Biochemist: The target is a SnoaL-like domain-containing protein from Sphingomonadaceae, possibly just one domain of it.

Target sequence: MANATDPFAGTSFGPQGKRPTTIEERVRLIEDHQDIARLMSLYAHYNDGGWEGQGPSHMGPSADLFVEEGVWDDCGTIGKAEGREKIRALFNTLRATPYVSHNVMNPLIDVDGDVARGHWHLIALSKWPNGRPVEDNDGHWSLAIYKVEFRRTSEGWRFTNMTINRGREMPQRGYNAPPQWSV

The starting binder has 71 residues: DDDDELSDEEFEELAENIEALLDFMEENNDDVDSNDMYQALKELYEMMKRGERDGVDDEVRDFFMILLAFI

A model of the two together, with the target as the first chain:
């Protein structure tokens, strides 16, 4: 039975992507996948802060990765920002913040001509900035899923819609706390 | 230890950012009053406006650590 042997039943992605027949189409498809993955990595890097001597996180520039009418939607936690400039305004309220690292992983990407969609897992780590003993700072782990839509523009691929489904938040115990499994 | 406290300048900047975030949520949610994060942030902002610091610095830091991880 096809459903009994298909581990992807109930997902929006199958086990195989497109396989064009011409070399030119294959190269374009590979480049599109690489460019889309790069765009998602840029988003994560732009939203990071505090690493390697950087100042506080400054997320406003990541708005430039959206088309003008792009949508950012955290599924009801803060709300929905419709439009690049509303996204920029929202993200600018989030500066002056802790160390944060967004680690996007497990990409699934489908490209259909000049549009694409993708799915990433997120593990994010945050910690308030250095300048205090590490044992006085707790960190935080966050798990989420990004569901993203893209469009090819004259300037390259851009986000058209980004949906963030929050999964789990867990505090990291400080340095004075025993390891999470026991002492 | 005073190392754990936000500077007065940091405290005020974060309060301004929280105010802007509250304004955003009011503009972009149909029933913001039923949003638990909004209510918690509003209460936190009102404490900051009163100049309360005992326990408040930690709550402000925790909020931003969690929120930024989901951007």
């Amino acid at each position: 039975m096809a459903n009994a042997t298909d581990p992807f039943a109930g997902t929006s992605f199958g086990p195989q992507g497109k396989r064009p027949t011409t070399i030119e189409e294959r190269v374009r498809l590979i480049e599109d996948h690489q460019d889309i993955a790069r765009l998602m990595s840029l988003y994560a890097h732009y939203n990071d802060g505090g690493w390697e001597g950087q100042g506080p996180s400054h997320m406003g520039p990541s708005a430039d990765l959206f088309v003008e009418e792009g949508v950012w939607d955290d599924c009801g936690t803060i709300g929905k920002a419709e439009g690049r400039e509303k996204i920029r305004a929202l993200f600018n309220t989030l500066r002056a913040t802790p160390y944060v690292s967004h680690n996007v992983m497990n990409p699934l990407i489908d490209v259909d001509g000049d549009v694409a969609r993708g799915h990433w897992h997120l593990i994010a780590l945050s910690k308030w900035p250095n300048g205090r003993p590490v044992e006085d700072n707790d960190g935080h782990w966050s798990l989420a899923i990004y569901k993203v839509e893209f469009r090819r523009t004259s300037e390259g691929w851009r986000f058209t819609n980004m949906t963030i489904n929050r999964g789990r938040e867990m505090p990291q115990r400080g340095y004075n706390a025993p390891p999470q499994w026991s002492v | 230890d005073d190392d754990d406290e936000l500077s007065d300048e940091e405290f005020e900047e974060l309060a301004e950012n929280i105010e802007a975030l509250l304004d955003f949520m009011e503009e972009n949610n149909d029933d913001v009053d039923s949003n638990d994060m909004y209510q918690a942030l509003k209460e936190l902002y009102e404490m900051m406006k009163r100049g309360e610091r005992d326990g408040v610095d930690d709550e402000v830091r925790d909020f931003f650590m969690i929120l930024l991880a989901f951007i």

What is the site like?

Structural biologist: It includes a largely hydrophobic pocket, lined by target Tyr43, Met59, Trp72, Phe91 and Tyr146, with loops around Ile78, Arg95 and Trp128. The binder's first helix lies against target Ile78 and Thr93, and its third leads into the pocket. Every structure and outcome here is a computational prediction, and none comes from an assay.

Biochemist: The first candidate has F64W, M65S, I66Y and A69F. Gain, loss or no change?

Structural biologist: A predicted loss. Binder Phe69 reaches target Val100, Ala124 and Ser142, which alanine only grazed, but Ser65 gives up methionine's packing and backbone hydrogen bond at target Ser126. Binder Leu6 and Leu14 also leave target Trp128. The added aromatic bulk may be shifting the helices.

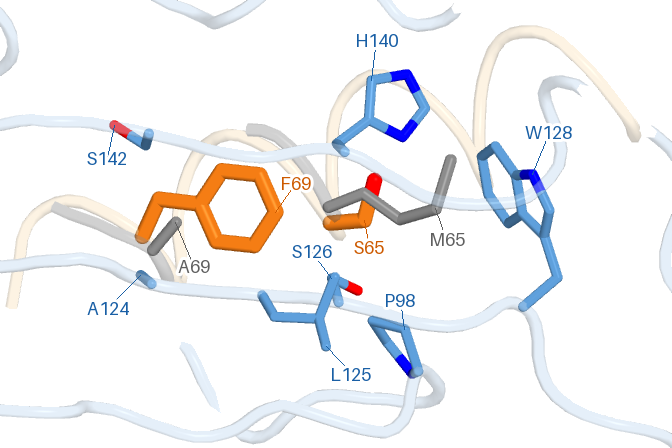
A69F and M65S near target Ala124, Ser126, Trp128 and Ser142, with old side chains gray, new ones orange and target residues blue. In every panel, a dashed line is a polar contact in that particular model; the text follows the consensus of the predictions, so the two can differ.

Biochemist: Should D3N, E27L, R61K and A69K bind better or worse than the best design so far?

Structural biologist: Worse, by prediction. Binder Lys69 gains a hydrogen bond to target Ser142 and a salt bridge to Glu169, while the other contacts change little. Burying a long, charged side chain may cost more than those bonds repay.

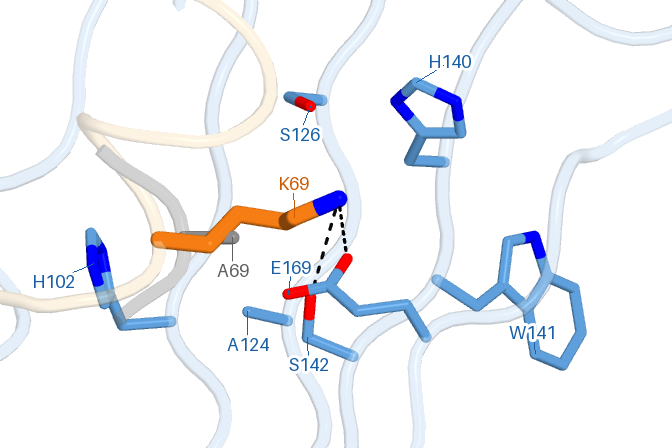
A69K among target Ala124, Ser126, His140, Ser142 and Glu169.

Biochemist: Do S34G, D62R and A69S improve complementarity?

Structural biologist: Yes, predicted binding improves, and all three carry forward. Binder Ser69 hydrogen-bonds to target Ser142 with little added bulk, which plausibly suits a tight spot. Binder Arg62 also gains packing on target His140, so the credit is uncertain. Position 34 makes no lasting contact either way.

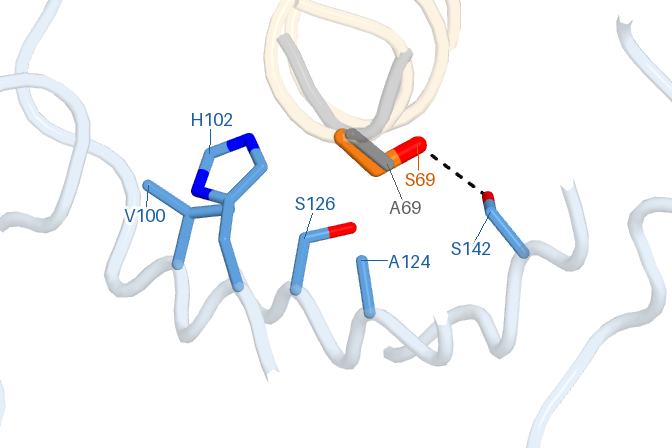
A69S near target Val100, His102, Ala124 and Ser142.

Biochemist: Would you expect L6M, L14S, N28D and R61L to help engagement?

Structural biologist: No, they should hinder it. Binder Asp28 gains a salt bridge to target Lys86, but positions 6, 14 and 61 all lose their packing on target Trp128. Uncovering that ring probably outweighs one exposed charge pair.

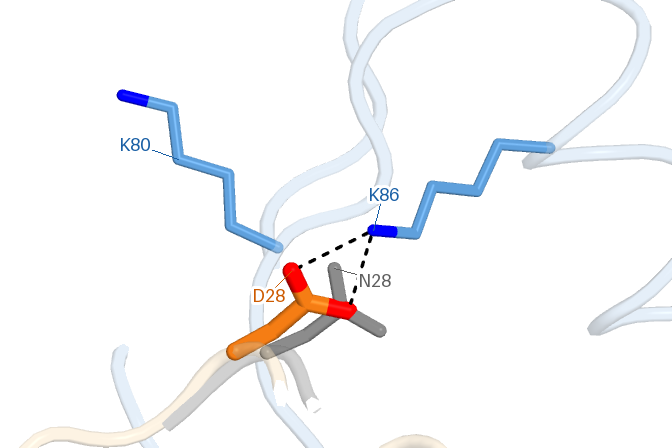
N28D beside target Lys80 and Lys86.

Biochemist: Gain, loss or no change from N17D, M65G, L68A and F70L?

Structural biologist: A large predicted gain, and all four are kept. Binder Asp17 adds a salt bridge to target Arg95 and a hydrogen bond to His58. The other three side chains shrink. Binder Gly65 and Ala68 retain backbone hydrogen bonds to target Ser126 and His102, while Leu70 packs only on target Arg166. Better charge pairing and less crowding could both contribute.

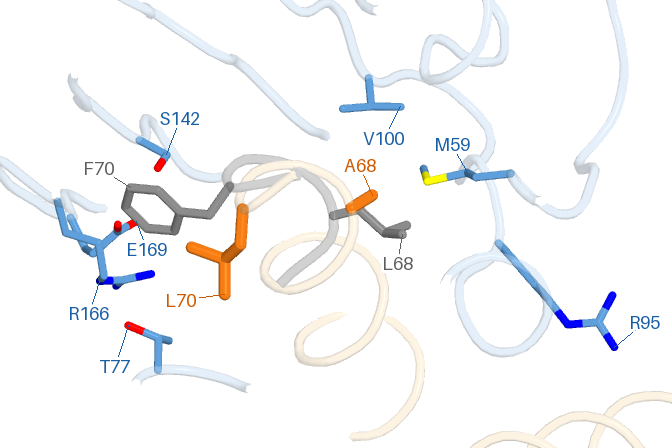
F70L and L68A with target Met59, Val100, Ser142, Arg166 and Glu169.

Biochemist: How should L14T, F24L and L70N compare with the best design so far?

Structural biologist: They should bind far worse. Binder Phe24 spanned target Ile78, Gly79, Ala81, Lys86 and Leu90, whereas leucine reaches only Ala89 and Leu90. Binder Thr14 loosens contact with target Arg95, although Asn70 still meets target Arg166. Losing the broad ring is a plausible cause.

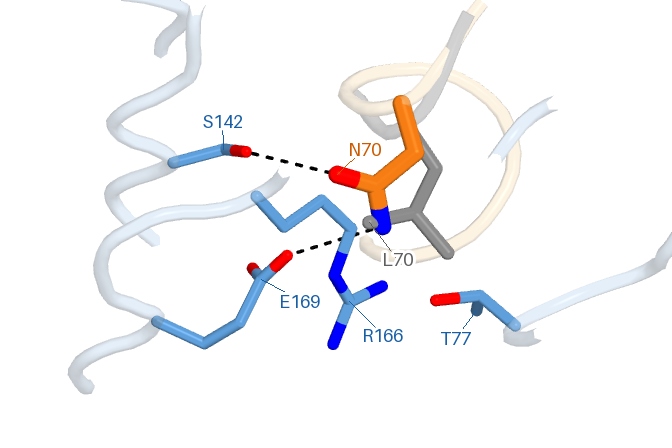
L70N near target Thr77, Ser142, Arg166 and Glu169.

Biochemist: Do E13D, L21E, N35T and E59R make a better fit?

Structural biologist: No, predicted binding is far worse, and the binder cannot be placed reliably, so its new contacts are unknown. Previously, binder Glu13 paired with target Arg95, Asn35 bonded to the target backbone at Gly76 and Thr77, and Leu21 sat near target Ile78 and Leu90. A charge in that greasy patch may be costly.

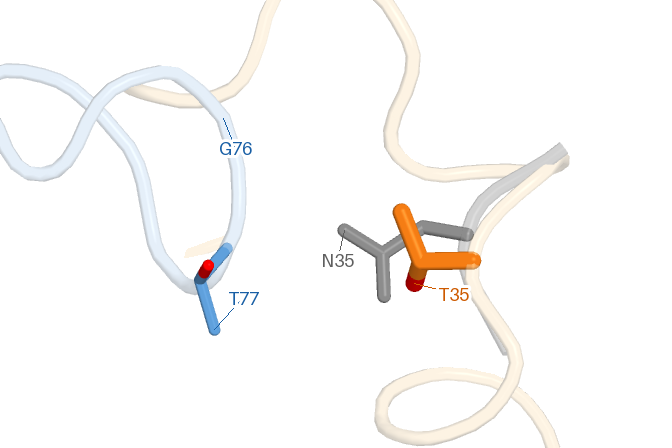
N35T beside target Gly76 and Thr77, with the variant laid onto the earlier design's pose.

Biochemist: Would E13V, L70Y and I71K help the binder engage?

Structural biologist: Predicted engagement is about the same, so they are not kept. Binder Val13 loses the salt bridge to target Arg95, while Tyr70 adds packing and a hydrogen bond to target Glu169. Binder Lys71 loses target Met59 and Trp72, but keeps backbone bonds to Tyr43 and Tyr146 and finds a polar partner in Ser57. These effects may cancel.

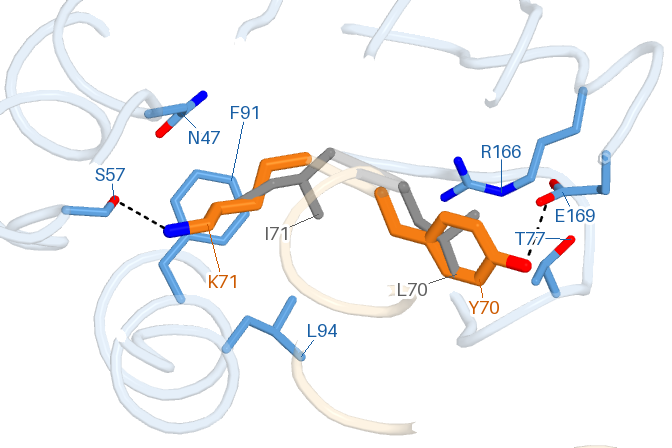
I71K and L70Y among target Asn47, Ser57, Phe91, Arg166 and Glu169.

Biochemist: Gain, loss or no change from L14V, N35G and I71Q?

Structural biologist: A large predicted loss. Binder Val14 leaves target Arg95, and Gly35 has no amide to bond with the target backbone at Gly76 and Thr77. Binder Gln71 keeps its backbone bonds but loses target Trp72, placing a polar group in hydrophobic surroundings. Any of these could matter.

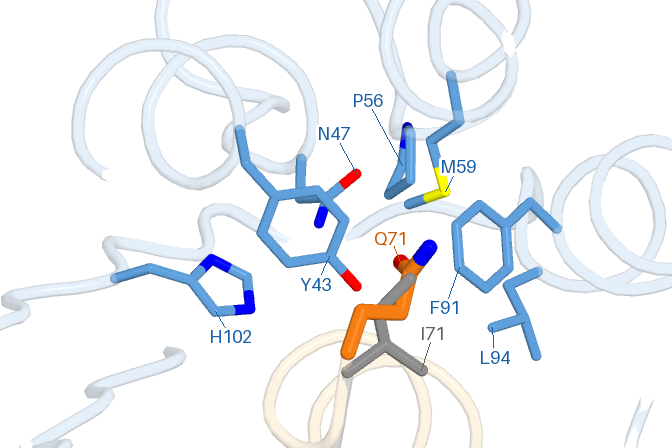
I71Q among target Tyr43, Asn47, Met59, Phe91 and Leu94.

Biochemist: Should E13N, N28Q, D58S and I71M bind better or worse than the best design so far?

Structural biologist: They should bind worse. Binder Met71 still packs in the pocket, but the rim loses polar links: binder 13 to target Arg95, 28 to target Lys80 and Lys86, and 58 to target Asn130. Together those losses may account for it.

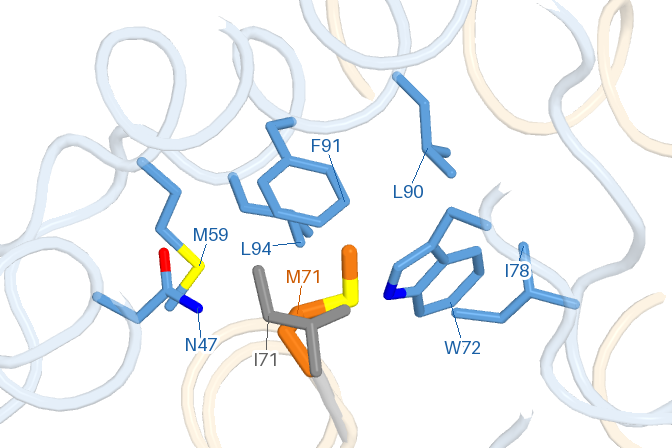
I71M among target Met59, Trp72, Leu90, Phe91 and Leu94.

Biochemist: Do V32K and I71V improve complementarity?

Structural biologist: No, predicted binding is essentially unchanged, and neither carries forward here. Binder position 32 stays clear of the target. Binder Val71, one carbon smaller than isoleucine, loses target Leu94 but retains the other pocket contacts.

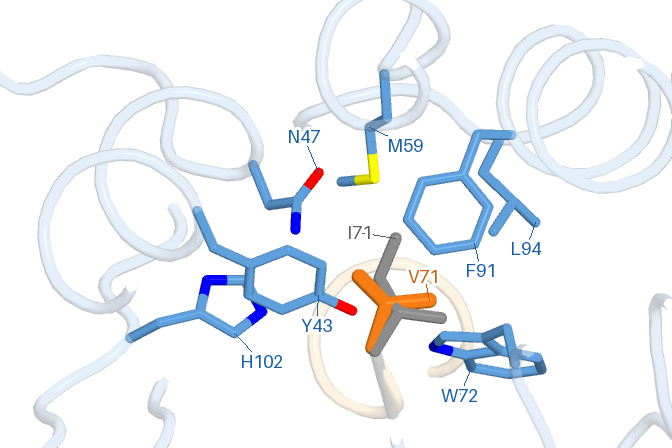
I71V among target Tyr43, Asn47, Met59, Trp72 and Phe91.

Biochemist: Would you expect L21F, N28H, E59D and L67A to help?

Structural biologist: Engagement looks unaffected in the prediction, so the best design so far stays. Binder Phe21 packs on target Ile78, Leu90, Thr93 and Leu94, which leucine only brushed. Perhaps offsetting that, binder Ala67 draws back from target Leu94 and His28 loses the hydrogen bond to target Lys86.

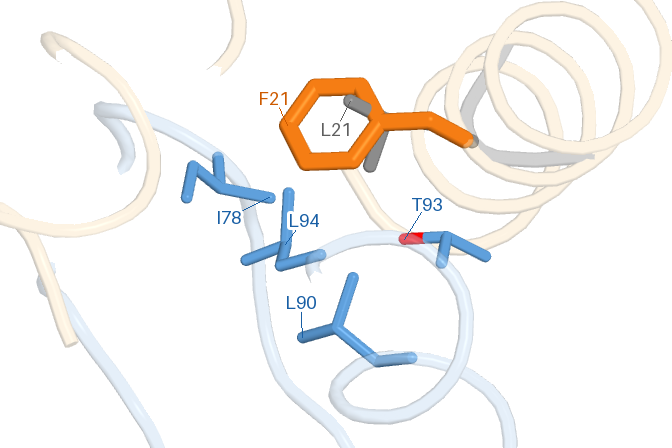
L21F beside target Ile78, Leu90, Thr93 and Leu94.

Biochemist: Gain, loss or no change from M37L and I71V?

Structural biologist: A predicted gain, and both are kept. Binder Leu37 packs on target Thr77 as methionine did, Val71 again gives up only target Leu94, and binder Leu70 now reaches target Ile78. Since I71V was neutral alongside V32K, M37L may be the helpful substitution, though its contacts don't show why.

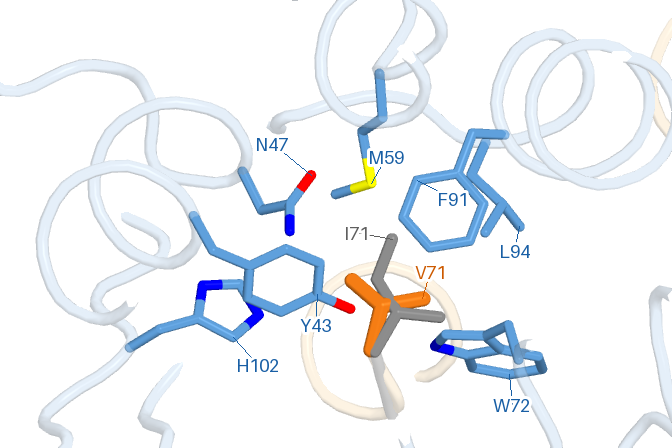
I71V with target Tyr43, Met59, Trp72, Phe91 and Leu94.

Biochemist: How should L14V, L21F and F24I compare with the best design so far?

Structural biologist: They should bind far worse. Binder Val14 still touches target Arg95, and Phe21 packs as it did in the earlier, neutral candidate. Binder Ile24, however, loses target Ile78, Gly79, Ala81 and Lys86, and nearby binder Asn28 loses its bond to Lys86. Suspicion again falls on removing the ring.

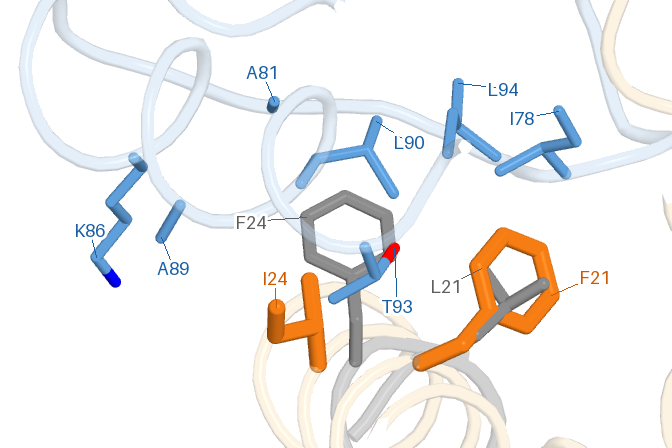
F24I and L21F near target Ile78, Ala81, Lys86, Ala89 and Leu90.

Biochemist: Do L37F and D58E improve the fit?

Structural biologist: No, predicted binding worsens. Binder Asp58 had a salt bridge to target Arg132, which the longer glutamate fails to keep despite having the same charge. Binder Phe37 still meets target Thr77, but its bulk may disturb binder Asn29, which stops packing on target Ile78.

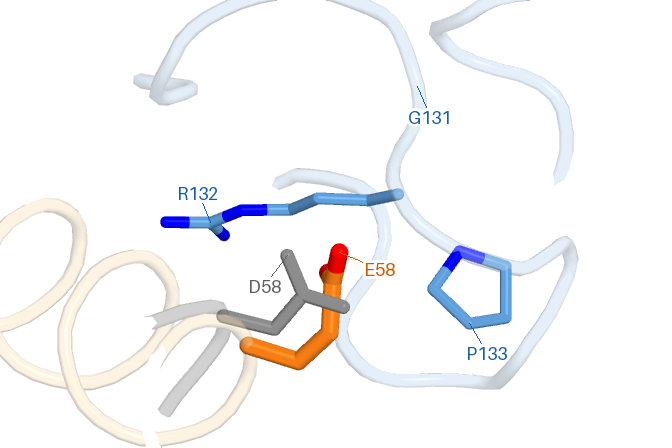
D58E beside target Gly131, Arg132 and Pro133.

Biochemist: Would L14Q, F24M and L70I help engagement?

Structural biologist: No, they should hinder it greatly. Binder Ile70 adds contact with target Thr77, but Gln14 leaves target Arg95, and Met24 shifts toward target Ala89 and Thr93. Binder Asn28 loses its bonds to target Lys80 and Lys86. A flexible chain seems a poor substitute for the flat ring.

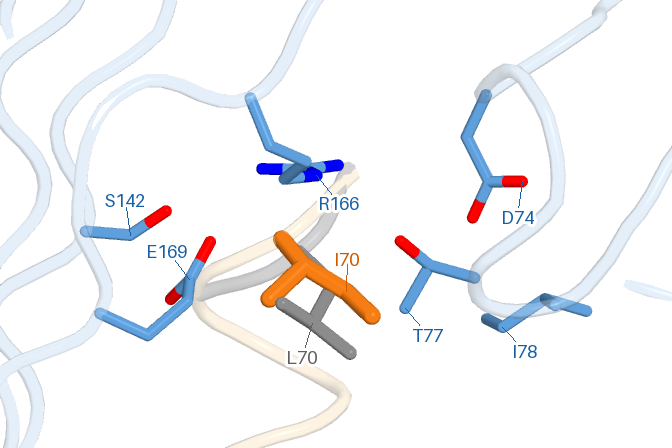
L70I near target Thr77, Ile78, Ser142 and Arg166.

Biochemist: Which design is best overall?

Structural biologist: The one carrying N17D, S34G, M37L, D62R, M65G, L68A, A69S, F70L and I71V. It is predicted to bind far better than the start, with a confidently modelled interface.

Its sequence: DDDDELSDEEFEELAEDIEALLDFMEENNDDVDGNDLYQALKELYEMMKRGERDGVDDEVRRFFGILASLV

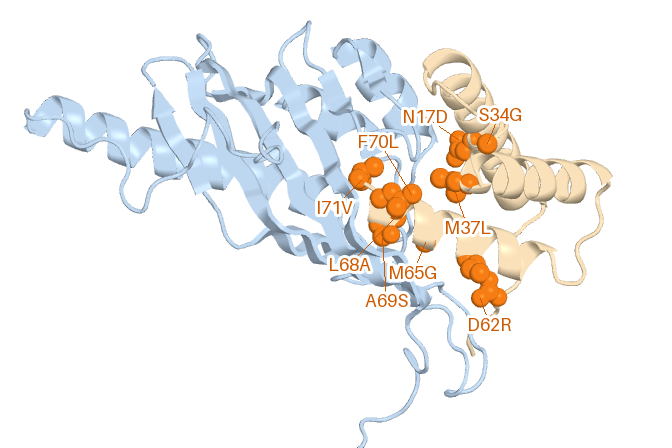
The whole final complex, with the target pale blue, the binder pale orange and side chains that differ from the start as orange spheres.

Biochemist: What does this target want from a binder?

Structural biologist: The predictions favor a compact end to the third helix, with binder Gly65, Ala68 and Ser69 making backbone bonds to target Ser126, His102 and Ser142. Binder 70 suits leucine, and 71 suits valine or isoleucine, with its backbone bonded to target Tyr43 and Tyr146.

On the first helix, they favor binder Phe24 across the target's Ile78 to Leu90 patch, and Leu14 and Asp17 against target Arg95. Every replacement of Phe24 fared far worse, although Leu14 always changed with it. Around the rim, they favor binder Asn28, Asn29 and Asn35 bonding to the target backbone, Leu37 on target Thr77, and Asp58 paired with target Arg132.

Most substitutions came in groups, so these preferences are inferences. The predictions argue against bulk at binder 69, charge at 21, losing the ring at 24, and trading established packing or hydrogen bonds for a single new salt bridge.